The target is a ubiquitin-like domain-containing protein from Perkinsus.

Target sequence: MGSPRSAMETVKLAASRLAEVRRHERASSPDPFKEASDAGRPSGSYCGSPDIPSKGKGTVKVTVTSDTAFDISASWTPTKGTKKSGSEAGVPYKYDTSTSDVTVTDTTKLQDLITKIGAPLKASDLAKLHYDGKNLHVVNLANFALTPC

Starting minibinder: SSSHSKREEIEKLIKKILKEIIEALIEAFKQEIKKMEQNEGGSAQQQRQREELIIYLRMLQELLREAESQSIESIYDILENAIEKFLRIFQA

Predicted complex (target, then binder):
Amino acid sequence: MGSPRSAMETVKLAASRLAEVRRHERASSPDPFKEASDAGRPSGSYCGSPDIPSKGKGTVKVTVTSDTAFDISASWTPTKGTKKSGSEAGVPYKYDTSTSDVTVTDTTKLQDLITKIGAPLKASDLAKLHYDGKNLHVVNLANFALTPC
Amino acid sequence: SSSHSKREEIEKLIKKILKEIIEALIEAFKQEIKKMEQNEGGSAQQQRQREELIIYLRMLQELLREAESQSIESIYDILENAIEKFLRIFQA
Repeated sequence: MGSPRSAMETVKLAASRLAEVRRHERASSPDPFKEASDAGRPSGSYCGSPDIPSKGKGTVKVTVTSDTAFDISASWTPTKGTKKSGSEAGVPYKYDTSTSDVTVTDTTKLQDLITKIGAPLKASDLAKLHYDGKNLHVVNLANFALTPC
Repeated sequence: SSSHSKREEIEKLIKKILKEIIEALIEAFKQEIKKMEQNEGGSAQQQRQREELIIYLRMLQELLREAESQSIESIYDILENAIEKFLRIFQA
């Protein structure tokens, strides 16, 4: 007797579908305001300037371009060395409306960016973000806050 | 006018999708209520939670029957409340 899908998975899928339907309806209305298309979803750009003592400092800008993709640009300046910068467009992500988590579904572009700028990070360090209603937090970098920009 | 007719077609499609969501939630609520009954009475808090889920289940079942006469905004509100209640009980 049983469904192949748990009740929790079903409710989370329902929440995602409901948010999607609501977003499509609002997109067809003349409402040009640029805040999130539903409550609690990130939109626009988020910036930060992380500093890793003794290793260097960086900048990062995440721009939400759709409900499934964001662009990222970043720089890294090692303590000894020159600044390197780079960007990647169309980083794929999934947003969980129940947890407000952004999960990158393919980290290839993040790894390419990290390599390009020479940052002492792994792609997994950037692959999970949490939206608190205002800031995007980089979960695996001690919840470092990216603020609207 | 033709813009109102297109709007009516869009609303019809939205309600079709919303009815699918209502049906999925009904099944999810039924599953968890059944599990709570199988785990024996439990605490007073668990009994209140089960009773709350049953109330929401009845609301969802009525909503499914009345979906065509309900406004889309009312359907959204009921679904969001039901989802929020479920998540508060099972993700806490």

All structures and effects described here come from computer prediction, not measurement, and real binding may differ.

Problem: Does I55F make the binder less sticky toward the target?

Solution: No, it is predicted to be about equally sticky. In the binder's second helix, Ile55 has no stable contact, while the larger Phe55 reaches target Asp51, Ile52 and Ala142. That reach brings no clear gain, so the starting design remains the current lead.

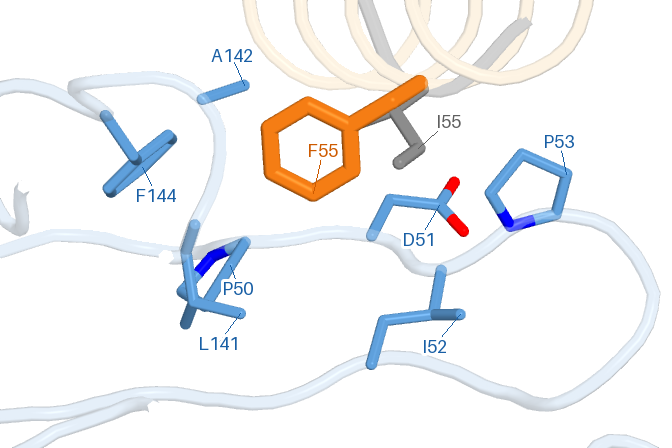
I55F near target Asp51, Ile52 and Ala142, with the old side chain in gray, the new in orange and target residues in blue. Throughout, dashed lines are the polar contacts of just the one model drawn; some don't hold up in repeat predictions, and the text doesn't count them.

Problem: Is E52M bad news for binding?

Solution: The prediction is neither good nor bad. Neither glutamate nor methionine at this second-helix position holds on to the target, and the change is set aside.

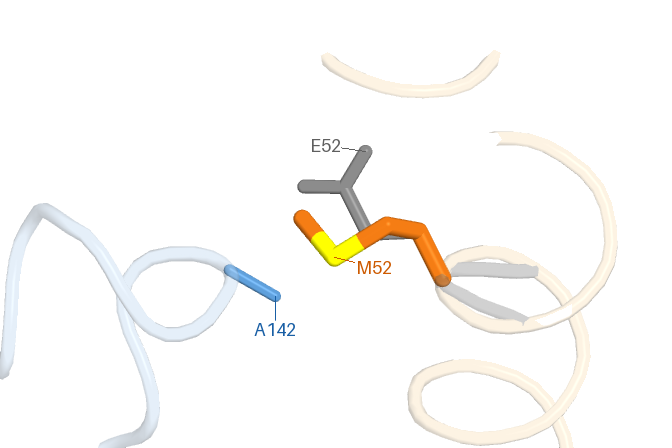
E52M, shown with target Ala142.

Problem: How does Y76E/L79G/F86I look for binding?

Solution: Unremarkable, with predicted binding about unchanged. In the binder's third helix, Glu76 trades tyrosine's broad packing for a salt bridge to target Arg22, but sits near the like-charged Glu25. Gly79 only grazes target Leu18, and Ile86 keeps Val11 while losing Ala7 and Met8. Binder Phe90 takes over those two, and binder Asp77 also pairs with Arg22, perhaps offsetting the losses. The current lead stays.

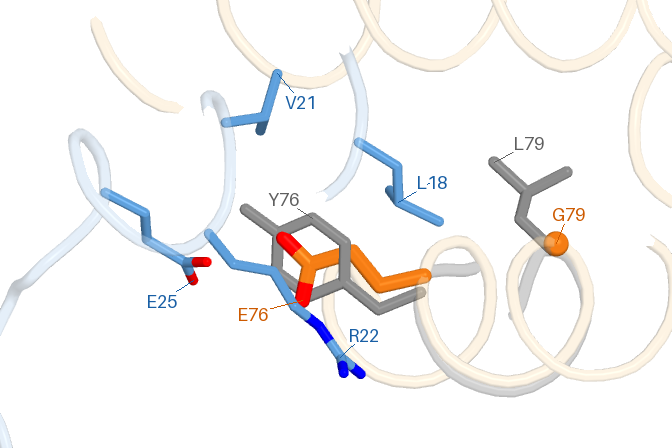
Y76E and L79G beside target Leu18, Val21, Arg22 and Glu25.

Problem: Does L63A/Y76F leave the binder less sticky?

Solution: No, it is modelled as about equally sticky. Binder position 63, in the second helix, has no lasting contact either way. Phe76 still lies against target Leu18, Val21 and Arg22 but loses the hydrogen bond to Glu25, suggesting that tyrosine's hydroxyl is dispensable. Neither change is kept.

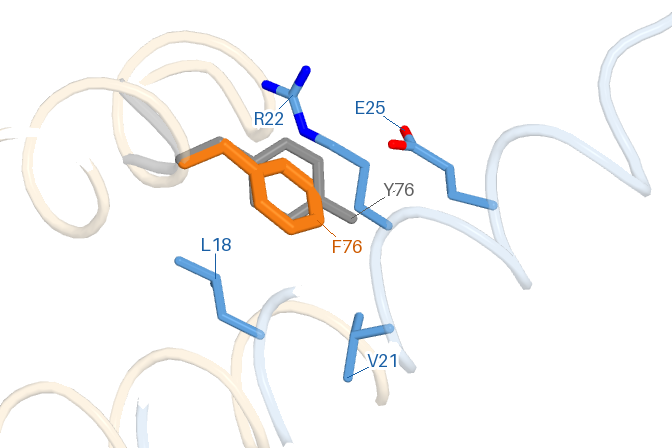
Y76F with target Leu18, Val21, Arg22 and Glu25.

Problem: Is I21V/Q91I bad news for binding?

Solution: Yes, predicted binding is worse, and the pair is dropped. Ile21, in the binder's first helix, rests against target Ala14, Arg17 and Leu18, while binder Gln91 meets target Met8. The variant cannot be placed reliably. Valine may underfill the site, but either change could be responsible.

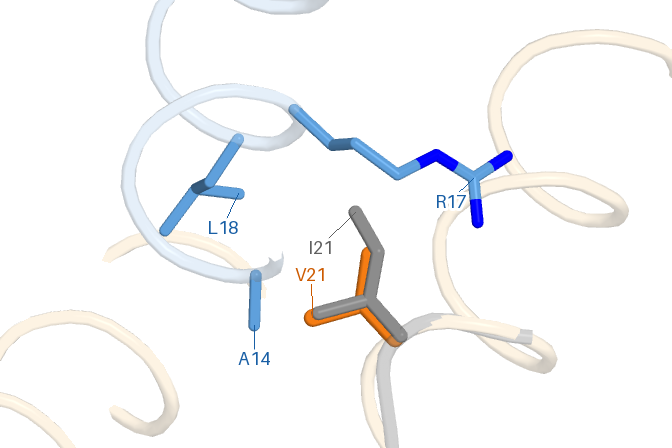
I21V overlaid on the earlier pose, with target Ala14, Arg17 and Leu18.

Problem: How does A28M/E32M look?

Solution: Poor; predicted binding deteriorates. In the binder's first helix, Ala28 sits against target Ala7 and Thr10, and Glu32 also touches Ala7. A bulky methionine might crowd this close approach, though the variant's position is too uncertain to tell. Both changes are discarded.

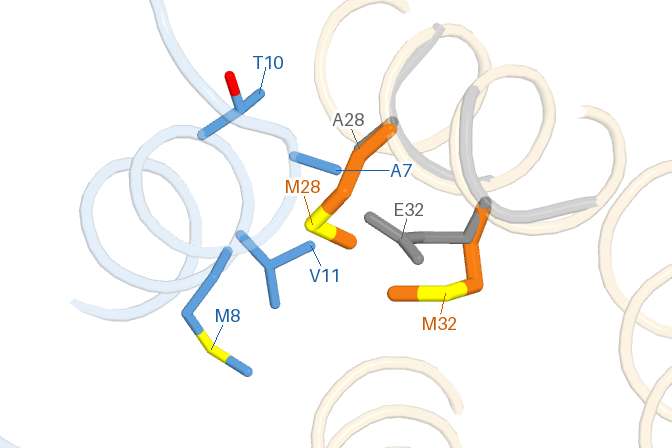
A28M/E32M overlaid on the earlier pose, near target Ala7, Thr10 and Val11.

Problem: Does R48Y/E52M/E73D make the binder less sticky?

Solution: No, it is predicted to become stickier, and this is now the current lead. None of the old side chains holds the target. Now the pose shifts: Tyr48 lies against target Lys122 and hydrogen-bonds to Asp125, while Met52 meets the greasy target Leu141. Nearby, binder Gln45, Glu51 and Tyr56 also gain contacts.

Recruiting the second helix plausibly outweighs two costs in the third: Asp73 approaches the like-charged target Glu25, and Tyr76 loses its hydrogen bond there. E52M alone made no clear difference, but this step cannot single out one change for credit.

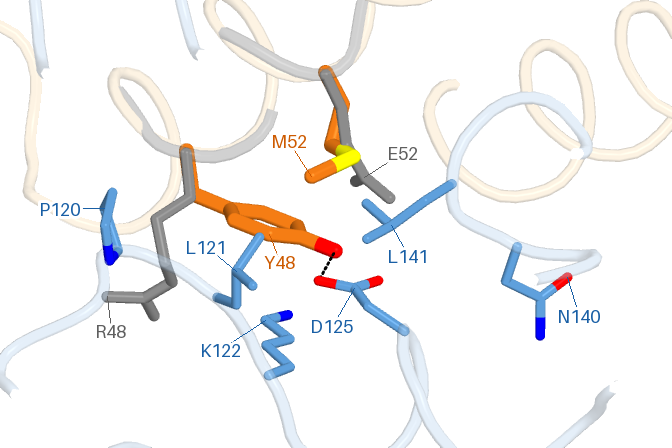
R48Y and E52M with target Lys122, Asp125 and Leu141.

Problem: Is F90M bad news for binding?

Solution: No, the prediction is good news, and the change joins the current lead. Near the binder's C-terminus, Phe90 only brushes target Met8, whereas Met90 settles against it. A flexible hydrophobic chain may fit here better than a rigid ring. Binder Tyr56 also gains packing against target Asn140, although a few contacts elsewhere fade.

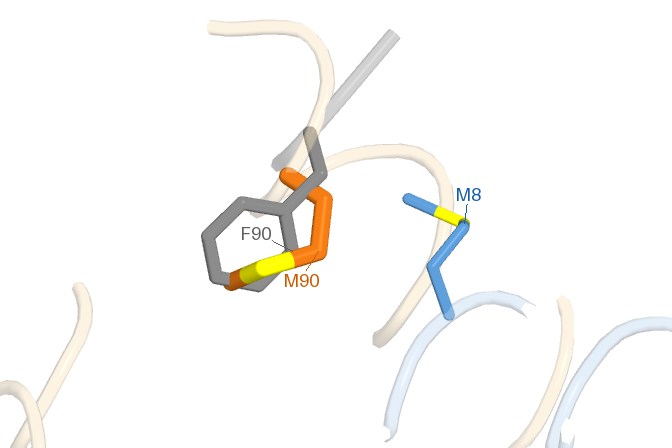
F90M next to target Met8.

Problem: How does I17Q look for binding?

Solution: Very poor; predicted binding drops sharply, and Ile17 stays. In the binder's first helix, both residues touch target Val21, but a polar amide is probably a poor partner for that hydrophobic side chain. Farther away, binder Tyr56 loses its packing against target Asn140 and Leu141, and binder Asp77 its salt bridge to target Arg22. The local contact alone does not explain so large a fall.

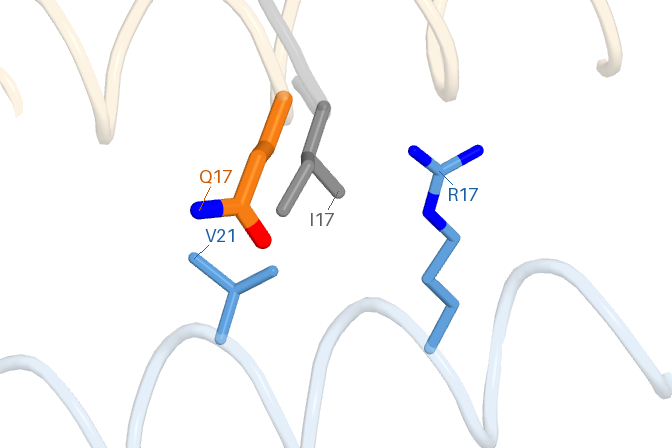
I17Q with target Arg17 and Val21.

Problem: Does G42R/Q45E make the binder less sticky?

Solution: No, it is computed to be stickier, and both changes enter the current lead. Binder position 42, in a loop, stays clear of stable contact. In the second helix, Gln45 only skims target Lys122, while Glu45 forms a salt bridge with it. Binder Asn81 also gains hydrogen bonds to target Val139 and Asn143. The charge pairing is a plausible cause, though it is not tested alone.

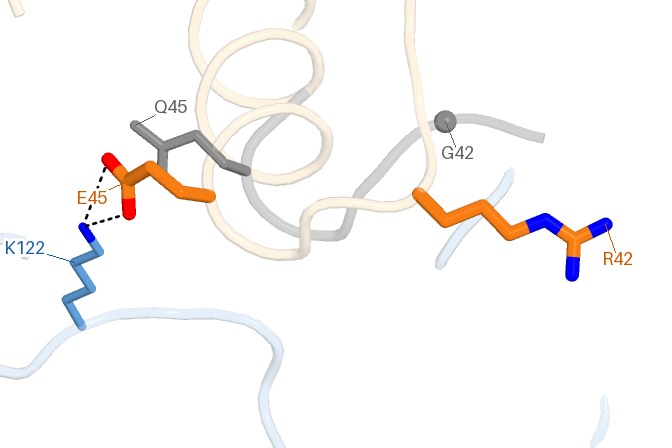
G42R/Q45E, shown with target Lys122.

Problem: Is N81S/I83V bad news for binding?

Solution: Yes, the prediction worsens, so the current lead stands. In the binder's third helix, the shorter Ser81 bonds to the backbone of target Ala142 instead of reaching Val139 and Asn143. Val83 keeps isoleucine's partners, target Val11 and Ala15, with less bulk. Binder Arg58 loses its salt bridge to target Asp51, and binder Arg50 nears the like-charged target Lys55. Disturbed polar contacts, thinner packing or both could be responsible.

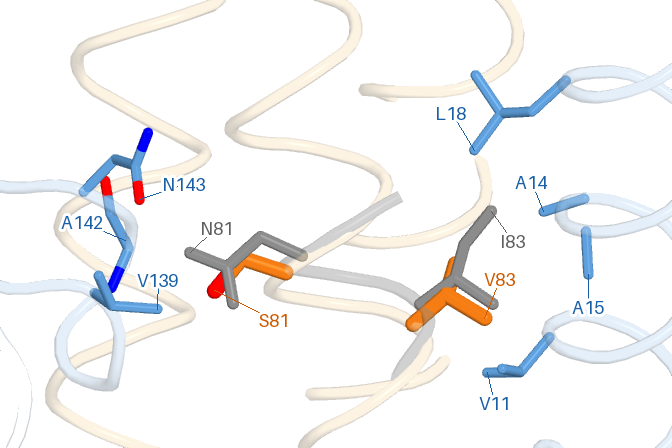
N81S/I83V among target Val11, Ala15, Val139, Ala142 and Asn143.

Problem: How does I10L look?

Solution: Unremarkable, with little change in expected binding. Ile10, in the binder's first helix, makes no persistent contact, and Leu10 merely grazes target Ser28. Binder Asn81 loses its bond to target Asn143 at no evident cost. The change is not kept.

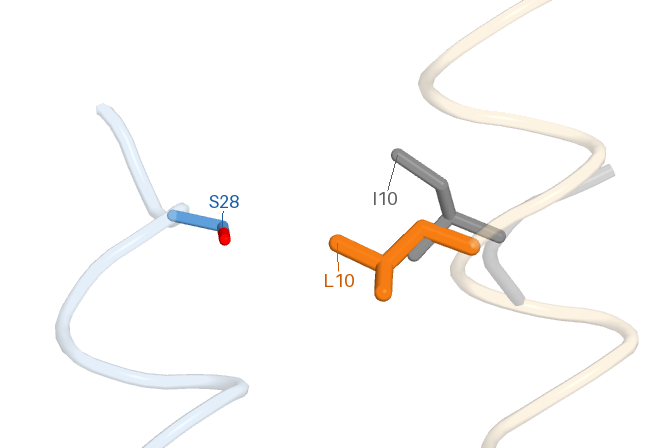
I10L near target Ser28.

Problem: Does E32S leave the binder less sticky?

Solution: No, it is predicted to be about as sticky, and Glu32 stays. Both side chains only skirt target Ala7, so little is probably at stake. Elsewhere, binder Asp73 pairs with target Lys34, and binder Gln91 replaces Met90 against target Met8.

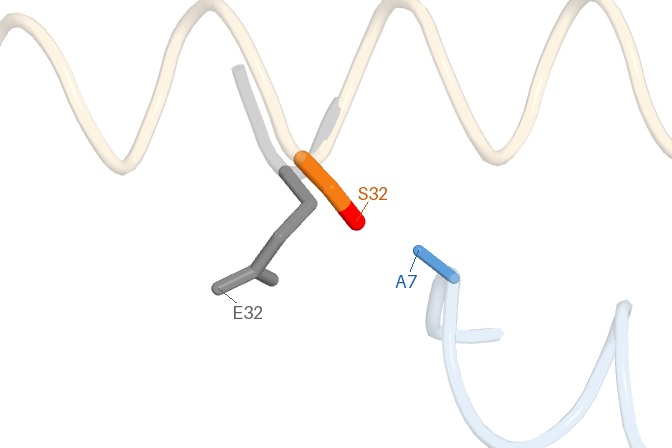
E32S beside target Ala7.

Problem: Is I55F bad news for binding in the current lead?

Solution: No, it is predicted to be good news, and it is adopted. Binder Ile55 now touches target Ile52, and Phe55 extends that hydrophobic contact to Leu141. Binder Tyr48 adds target Pro120 and Leu121, and binder Glu51 also reaches Pro120, although binder Tyr56 and Asn81 each lose a hydrogen bond. The same change was neutral in the starting design, so the ring may pay off only once the second helix is seated.

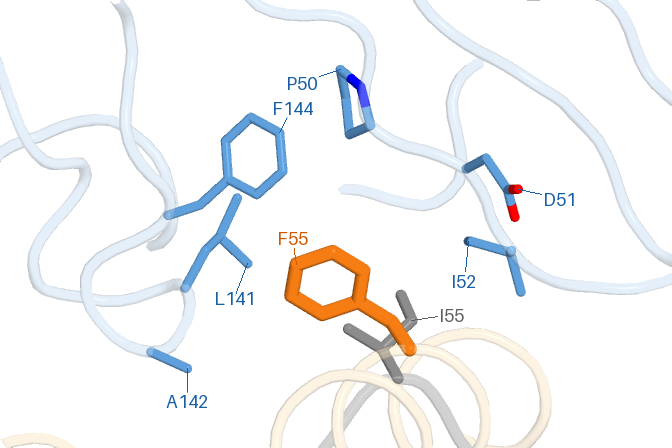
I55F with target Ile52, Leu141 and Ala142.

Problem: How does R7N/E32R/Y48V look for binding?

Solution: Very poor; predicted binding deteriorates greatly, and no dependable pose emerges. Binder Arg7 and Glu32 only brush target Ser29 and Ala7, whereas Tyr48 covers the target from Pro120 to Lys122 and hydrogen-bonds to Asp125. Valine lacks both the ring and the hydroxyl, making Y48V the likeliest, though unproven, cause. The current lead stays.

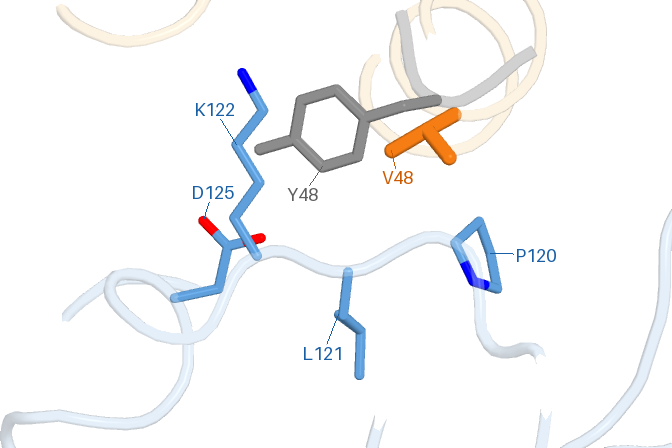
Y48V overlaid on the earlier pose, with target Pro120, Leu121, Lys122 and Asp125.

The best design carries G42R/Q45E/R48Y/E52M/I55F/E73D/F90M and is predicted to bind far better than the start, with a confidently modelled interface.

Final sequence: SSSHSKREEIEKLIKKILKEIIEALIEAFKQEIKKMEQNEGRSAEQQYQREMLIFYLRMLQELLREAESQSIDSIYDILENAIEKFLRIMQA

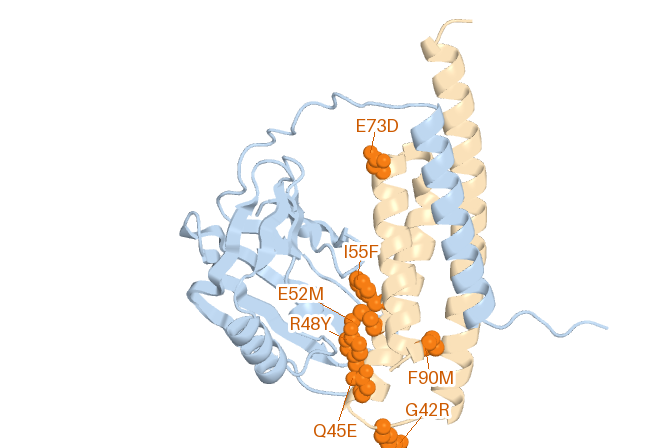
The final complex, with the target in pale blue, the binder in pale orange and the changed side chains as orange spheres.

The predictions favor a binder that grips two parts of this target. The first is the helical face from target Ala7 to Glu25. It is covered by hydrophobic binder residues: Ile14, Ile17, Ile21, Leu25 and a small Ala28 from the first helix, and Tyr76, Leu79, Ile83, Phe86, Leu87 and Met90 from the third. Binder Glu20 pairs with target Arg17, and binder Asp77 and Glu80 with target Arg22.

The second is the surface around target Ile52, Lys122 and Leu141. Here the favored designs offer tyrosine at binder position 48, methionine at 52, phenylalanine at 55 and an acid at 45, with Tyr56 and Asn81 hydrogen-bonding to the target's backbone.

The clearest thing to avoid is a polar residue such as glutamine at binder position 17. Smaller side chains at 21, 48, 81 or 83 and added bulk at 28 are also suspect, though each was tried only alongside other changes. The predictions are more forgiving at positions 10 and 76, and of serine at 32.